Side-chain swaps in a nanobody against an LprI family protein

The target is a lysozyme inhibitor LprI family protein from Pseudomonadota, possibly just one domain of it.

Target sequence: MFAQSDKSLNQTYGELRKQLPAAQQAVLKQSQLAWIKQRDSQCAREEADGYFVNLDCAVSLTDSRLEVLKERLRECASTGCEASKLGQ

Starting nanobody, numbered sequentially along the chain: QVQLVESGGGLVQAGGSLRLSCAASGSIDYILRMGWYRQAPGKQRELVAAIYSAGFTTYADSVKGRFTISRDNAKNTVYLQMNSLKPGDTAVYYCNLLAFSDDSLEDYWGQGTQVTVSS

In silico complex, binder last:
Amino acid sequence: MFAQSDKSLNQTYGELRKQLPAAQQAVLKQSQLAWIKQRDSQCAREEADGYFVNLDCAVSLTDSRLEVLKERLRECASTGCEASKLGQ
Amino acid sequence: QVQLVESGGGLVQAGGSLRLSCAASGSIDYILRMGWYRQAPGKQRELVAAIYSAGFTTYADSVKGRFTISRDNAKNTVYLQMNSLKPGDTAVYYCNLLAFSDDSLEDYWGQGTQVTVSS
């Protein structure tokens, strides 16, 4: 589940990046990196005797982000890429 | 540029152990996944183990219970502890890194390290 969700997200990120001029690619990267750090923080915790990962949390957040990026892609293919939305 | 330095391969008798290391250096903003693949002569490269930035790990069925992947995020280094080695584990082992470098998300590959398990 997580490996498949991760693969789909990274593929969609790559597709979206290709639709953007260089300046907007940097904005998208910053947004994606911030999101990844947030997901990892929300879905993992350090315990006294180990590092714990909530798999359902990680899959759910990853699938939700995938839909956001798919929406940005659909906009690029129709009305044009919305630069102001790439930072979300 | 991103550079991957692999170490720890070699020749070992069946039942023995090896520990592989792969250190990543260069312009790395964030590592999403680190892992090990292997390729035996005449076979396709196959995933052995991976560890994701979220901490999730995955293993090939053939190595579960024998191999353990781990990482040191401060050193951008991934390890593969290989116990109870079998002749069928003989292969070139490749380190793989999925990371942001500059403005792109890319896969990076090491040059490979030979692991040979004698019967």
């Amino acid at each position: 589940m997580f490996a498949q969700s991760d693969k789909s997200l990274n593929q969609t990120y790559g597709e979206l990046r290709k639709q953007l001029p260089a300046a907007q690619q940097a904005v998208l990267k910053q947004s994606q990196l911030a999101w990844i750090k947030q997901r990892d923080s929300q879905c993992a915790r350090e315990e006294a005797d180990g590092y714990f990962v909530n798999l359902d949390c990680a899959v759910s957040l990853t699938d939700s982000r995938l839909e956001v990026l798919k929406e940005r892609l659909r906009e690029c293919a129709s009305t044009g890429c919305e630069a102001s939305k790439l930072g979300q | 540029q991103v550079q991957l330095v692999e170490s720890g391969g070699g020749l070992v008798q069946a039942g023995g152990s090896l520990r592989l290391s792969c250190a990543a250096s260069g312009s790395i903003d964030y590592i999403l996944r680190m892992g090990w693949y292997r390729q035996a002569p005449g076979k396709q490269r196959e995933l052995v183990a991976a560890i994701y930035s979220a901490g999730f790990t995955t293993y090939a069925d053939s190595v579960k219970g024998r191999f353990t992947i781990s990482r040191d995020n401060a050193k951008n280094t991934v390890y593969l502890q290989m116990n109870s080695l079998k002749p069928g584990d003989t292969a070139v082992y490749y380190c793989n890194l999925l990371a942001f470098s500059d403005d792109s998300l890319e896969d990076y590959w090491g040059q490979g390290t030979q692991v040979t398990v004698s019967s």

Every complex here was modeled, so the structures and binding outcomes are predictions rather than measurements.

The first design combined S101T and D103S in the nanobody's CDR3, and its predicted affinity was higher than the start's. Thr101 brushed the target's Lys29, where serine had made no steady contact. Ser103 kept the backbone hydrogen bond to the target's Arg17 and added one to Tyr13. Either swap could have been responsible, and both went into the incumbent, the best design so far.

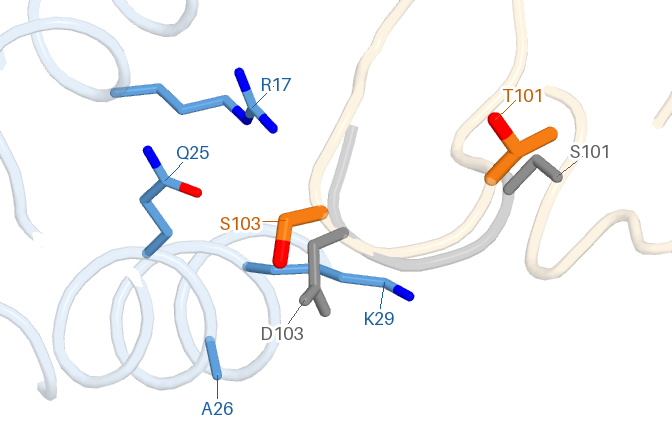
S101T and D103S near the target's Arg17, Gln25 and Lys29, with old side chains gray, new ones orange and target residues blue. Throughout, dashed lines are the polar contacts of just the one model drawn; the text goes by what most predictions agree on, which may be fewer bonds.

Next came A54L in CDR2, which raised predicted affinity substantially. Alanine had touched only the target's Asp40. Leucine also reached Phe2, Cys43 and Val53 and made a backbone hydrogen bond to Tyr51, while the binder's Ser103 gained hydrogen bonds to the target's Arg17 and Gln25. The larger side chain probably filled a hydrophobic hollow that alanine left open. This became the incumbent.

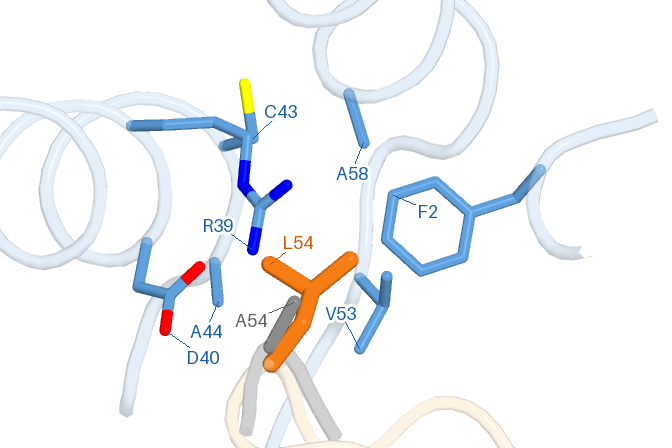
A54L among the target's Phe2, Asp40, Cys43 and Val53.

Pairing L32Q in CDR1 with L54G gave a poorer predicted binder. Gln32 traded leucine's contact with the target's Ile36 for a hydrogen bond to Asp6. Gly54 made backbone hydrogen bonds to the target's Asp40 and Tyr51 but had no side chain to offer Phe2, Cys43 or Val53. The polar gains apparently did not repay the lost hydrophobic contact, and neither swap was kept.

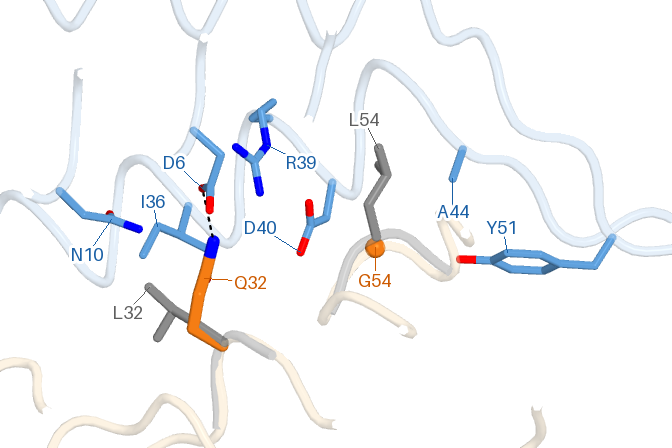
L32Q and L54G with the target's Asp6, Ile36, Asp40 and Tyr51.

Y52M with F56L, both in CDR2, was predicted to be strongly deleterious. Met52 retained the target's Phe2 and Ala3 but lost Asp6, and Leu56 stayed against Phe2 while shifting from Leu55 to Val53. The binder's Ser53 also lost its hydrogen bond to the target's Asp40. Two aromatic rings may have enclosed Phe2 better than their aliphatic replacements did. The incumbent stood.

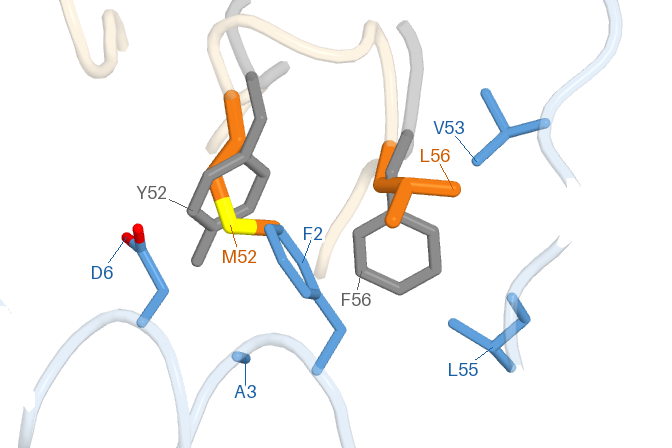
Y52M and F56L around the target's Phe2, Ala3, Asp6, Val53 and Leu55.

With Y52H and F100Y, predicted affinity decreased sharply. His52 hydrogen-bonded to the target's Asp6 but let go of Ala3. In CDR3, Tyr100 kept phenylalanine's contacts with the target's Tyr13, Gln32 and Leu33, exchanging Lys29 for Ile36. The bond from binder Ser53 to target Asp40 was lost here too. A smaller, more polar ring at 52 or an extra hydroxyl at 100 could have been at fault, and both were dropped.

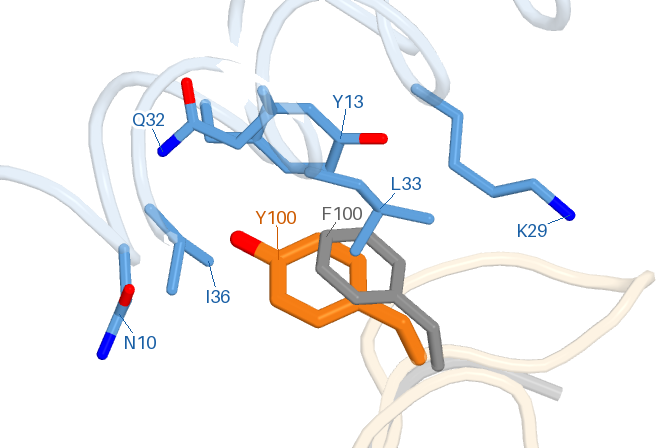
F100Y beside the target's Tyr13, Lys29, Gln32, Leu33 and Ile36.

L54G together with T57A in CDR2 made a much poorer predicted binder and was discarded. Glycine again gave up the target's Phe2, Cys43 and Val53, while neither threonine nor alanine at 57 touched the target steadily. The emptied hollow was the likelier cause, although T57A might have affected the loop's shape.

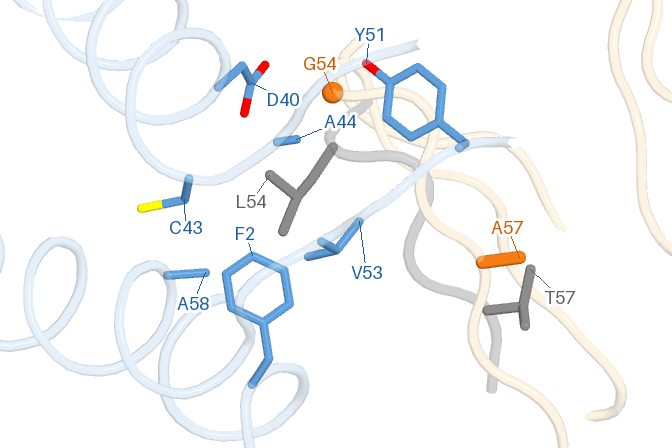
L54G and T57A with the target's Phe2, Asp40, Cys43, Tyr51 and Val53.

The combination of Y52I and F56L was predicted to be harmful. Ile52 touched the target's Phe2 and Ala3 without reaching Asp6, and Leu56 again moved from Leu55 to Val53. The binder's Ser53 switched its hydrogen bond from the target's Asp40 to Asp6 and met Phe2. That partial compensation may explain why the loss was milder than with Met52, but the incumbent stayed.

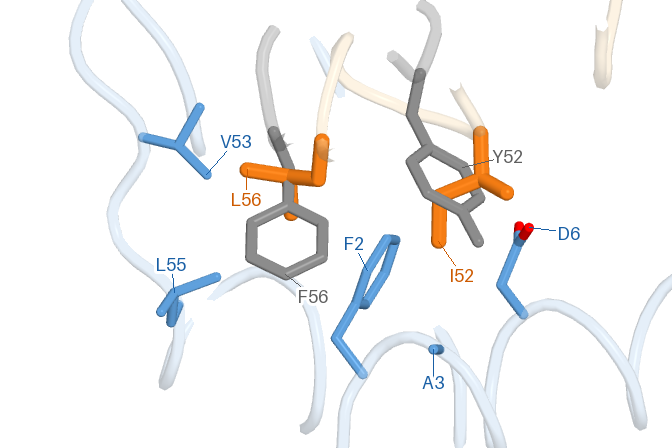
Y52I and F56L near the target's Phe2, Ala3, Asp6, Val53 and Leu55.

On its own, D102Y in CDR3 was predicted to be neutral. Aspartate and tyrosine both only grazed the target's Lys29, suggesting that neither the charge nor the ring had much to do there. Asp102 was retained.

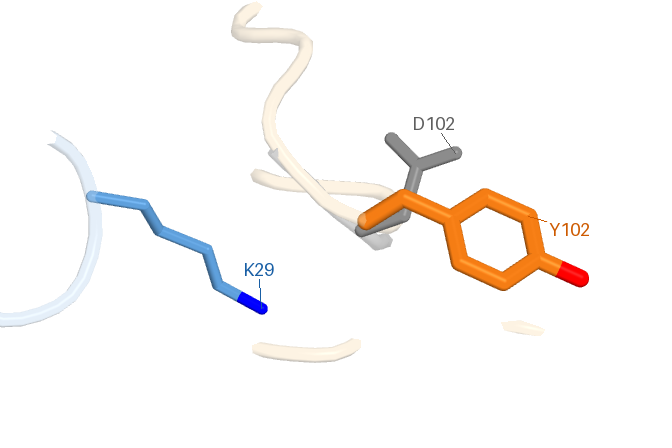
D102Y next to the target's Lys29.

L54I plus S104D was predicted to be beneficial. Ile54 preserved leucine's contacts. In CDR3, Ser104 had hydrogen-bonded to the target's Arg17, whereas Asp104 formed a salt bridge with it, hydrogen-bonded to Tyr13 and lay against Lys29. The binder's Tyr30 gained a hydrogen bond to the target's Asp40 and Thr101 a backbone one to Lys29, although Ser103 lost its bonds to Tyr13 and Arg17. An acid suits this basic patch, but isoleucine's shape could also have contributed. The pair formed the new incumbent.

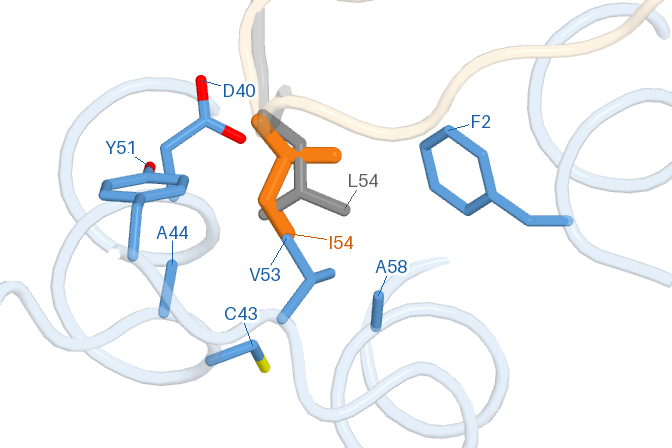
L54I among the target's Phe2, Asp40, Cys43 and Val53.

Predicted affinity was lower with Y30T in CDR1 and L105R in CDR3. Tyr30 had stretched along the target's Leu33, Ile36 and Lys37 and hydrogen-bonded to Asp40, but the short threonine reached only Leu33. Arg105 kept leucine's contacts with the target's Asn10 and Tyr13 and added a hydrogen bond to the Asn10 backbone. Losing tyrosine's long contact along the helix seemed the more plausible cost. Neither swap went forward.

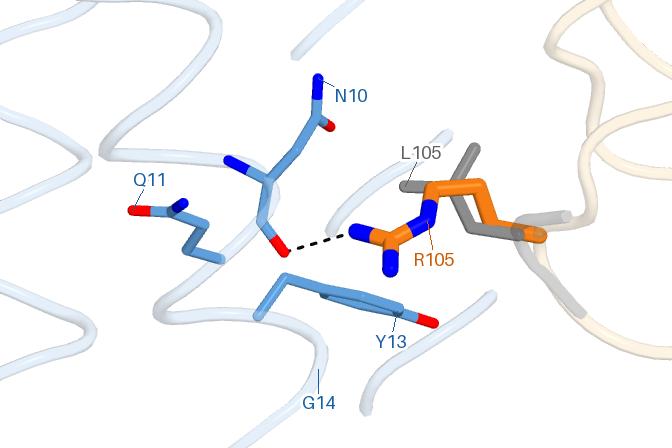
L105R beside the target's Asn10 and Tyr13.

Two CDR1 swaps, D29W and L32T, were predicted to be harmless together. Trp29 rested against the target's Lys29 in place of aspartate's salt bridge, and Thr32 had only a faint contact with Ile36, which leucine had pressed against. Either these contacts mattered little or the changes offset each other. The incumbent was unchanged.

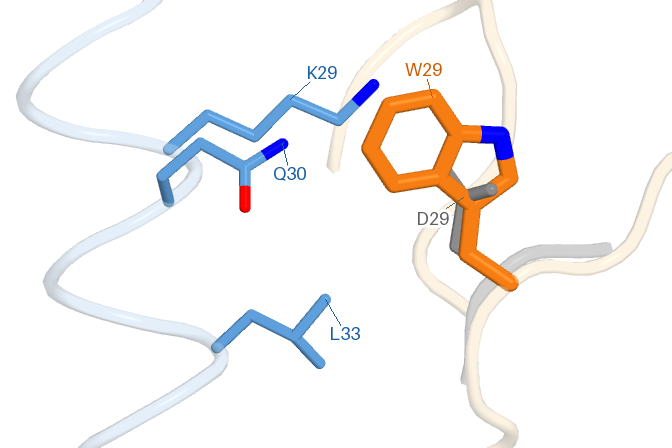
D29W near the target's Lys29, Gln30 and Leu33.

S103D restored the starting residue and left predicted affinity about the same. Serine and aspartate alike made only glancing contact with the target's Arg17, so position 103 appeared unimportant with Asp104 beside it. Ser103 stayed.

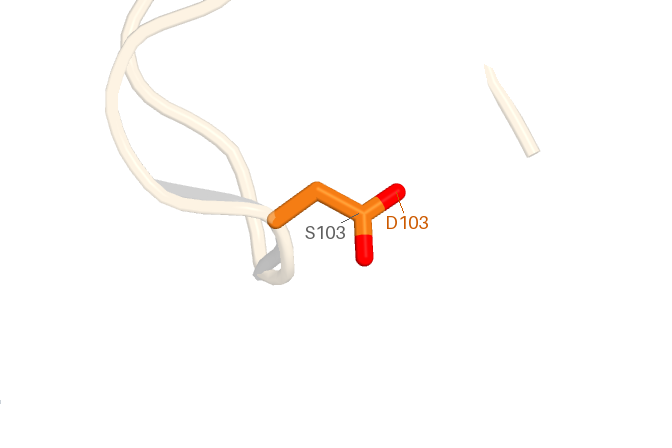
S103D, with no target residue close enough to be drawn.

T101R with D104Y was predicted to be neutral. Arg101 lost threonine's backbone hydrogen bond to the target's Lys29. Tyr104 leaned on the target's Arg17, giving up the salt bridge and the contacts with Tyr13 and Lys29. New backbone hydrogen bonds, from binder Ile54 to target Asp40 and binder Ser103 to target Tyr13, may have compensated, though the contacts did not fully explain the result. The salt bridge therefore looked replaceable, but the swaps were not adopted.

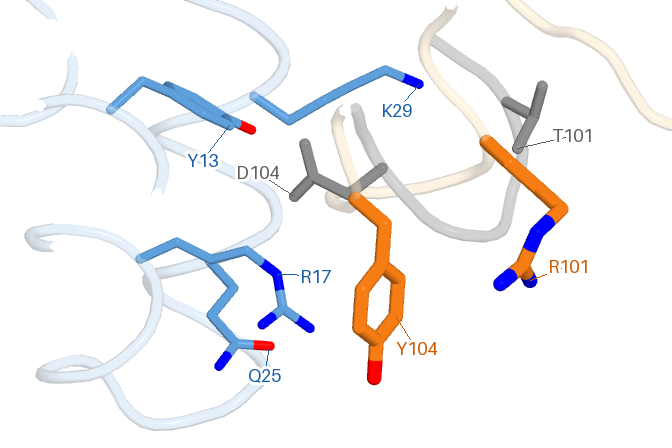
T101R and D104Y with the target's Tyr13, Arg17, Gln25 and Lys29.

I54G alongside D102V lowered predicted affinity. Gly54 held the backbone hydrogen bond to the target's Tyr51 but lost isoleucine's contacts with Phe2, Asp40, Cys43 and Val53. Val102, like aspartate, merely skimmed the target's Lys29. Since 102 had already tolerated tyrosine, the missing side chain at 54 was the probable cause, and the incumbent remained.

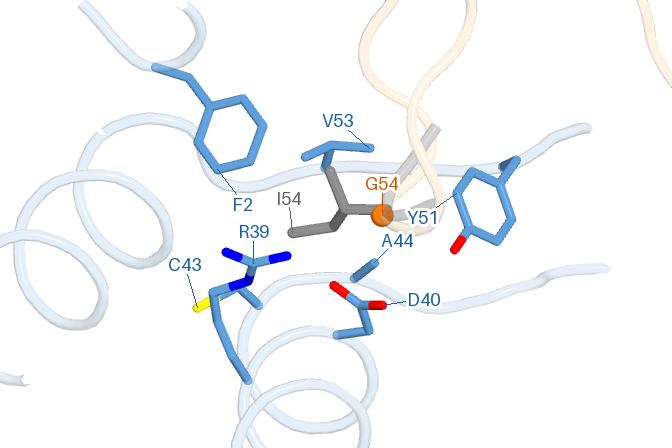
I54G facing the target's Phe2, Asp40, Cys43, Tyr51 and Val53.

Y52I alone was predicted to be deleterious and was not kept. Isoleucine touched the target's Phe2 and Asp6 but missed Ala3, and the binder's Phe100 lost the target's Ile36. This isolated a preference for tyrosine at 52, probably because its broad ring covered the start of the target's helix more completely.

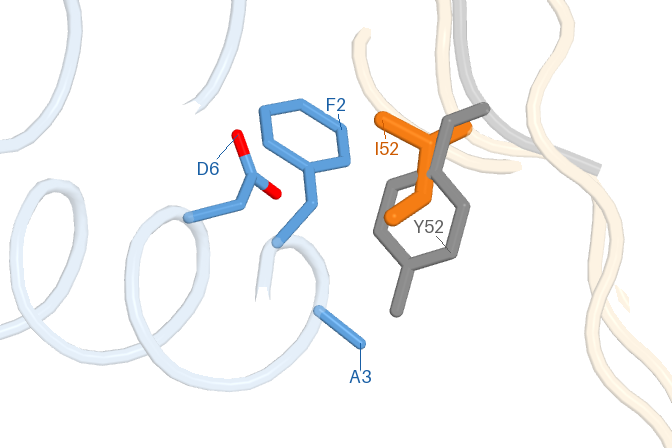
Y52I against the target's Phe2, Ala3 and Asp6.

For L32Y with F100L, predicted affinity was far lower. Tyr32 kept the target's Ile36 and reached Asn10, while Leu100 held Tyr13, Lys29 and Leu33 but lost Gln32 and Ile36. The binder's Tyr30, Ile54 and Asp104 also shed contacts. Leucine may have underfilled phenylalanine's site, or the bulkier Tyr32 may have displaced the binder. Both swaps were dropped.

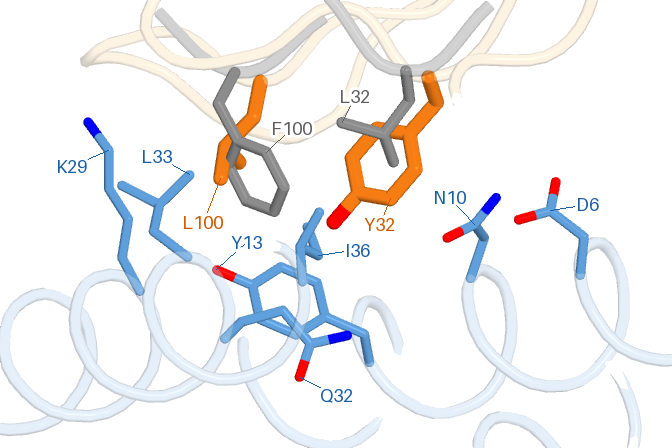
L32Y and F100L with the target's Asn10, Tyr13, Lys29, Gln32, Leu33 and Ile36.

The best design overall was the incumbent established by L54I and S104D. It differed from the start by A54I, S101T, D103S and S104D, and was a much better predicted binder with a confidently modeled interface.

Final nanobody: QVQLVESGGGLVQAGGSLRLSCAASGSIDYILRMGWYRQAPGKQRELVAAIYSIGFTTYADSVKGRFTISRDNAKNTVYLQMNSLKPGDTAVYYCNLLAFTDSDLEDYWGQGTQVTVSS

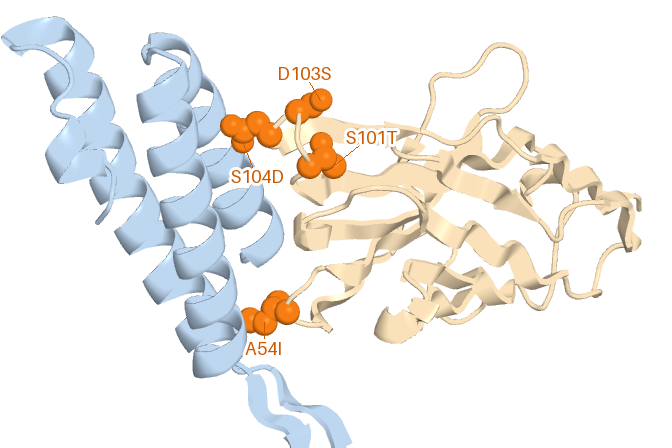
The whole final complex, with the target pale blue, the binder pale orange and side chains that differ from the start as orange spheres.

For this target, the predictions favored leucine or isoleucine at binder position 54, filling the hollow by the target's Phe2, Cys43 and Val53, and tyrosine at 52, covering Phe2, Ala3 and Asp6. Single swaps supported both Leu54 and Tyr52. Paired swaps gave less direct support for the binder's other aromatics: Phe56 against the target's Phe2 and Leu55, Tyr30 along Leu33, Ile36 and Lys37, and Phe100 between Tyr13 and the helix carrying Leu33.

At the polar edge, the binder's Asp104 suited the target's Arg17 without appearing essential, and positions 102 and 103 tolerated the changes tried. The predictions argued against leaving position 54 small or shrinking the interface aromatics, even when a new hydrogen bond came in exchange.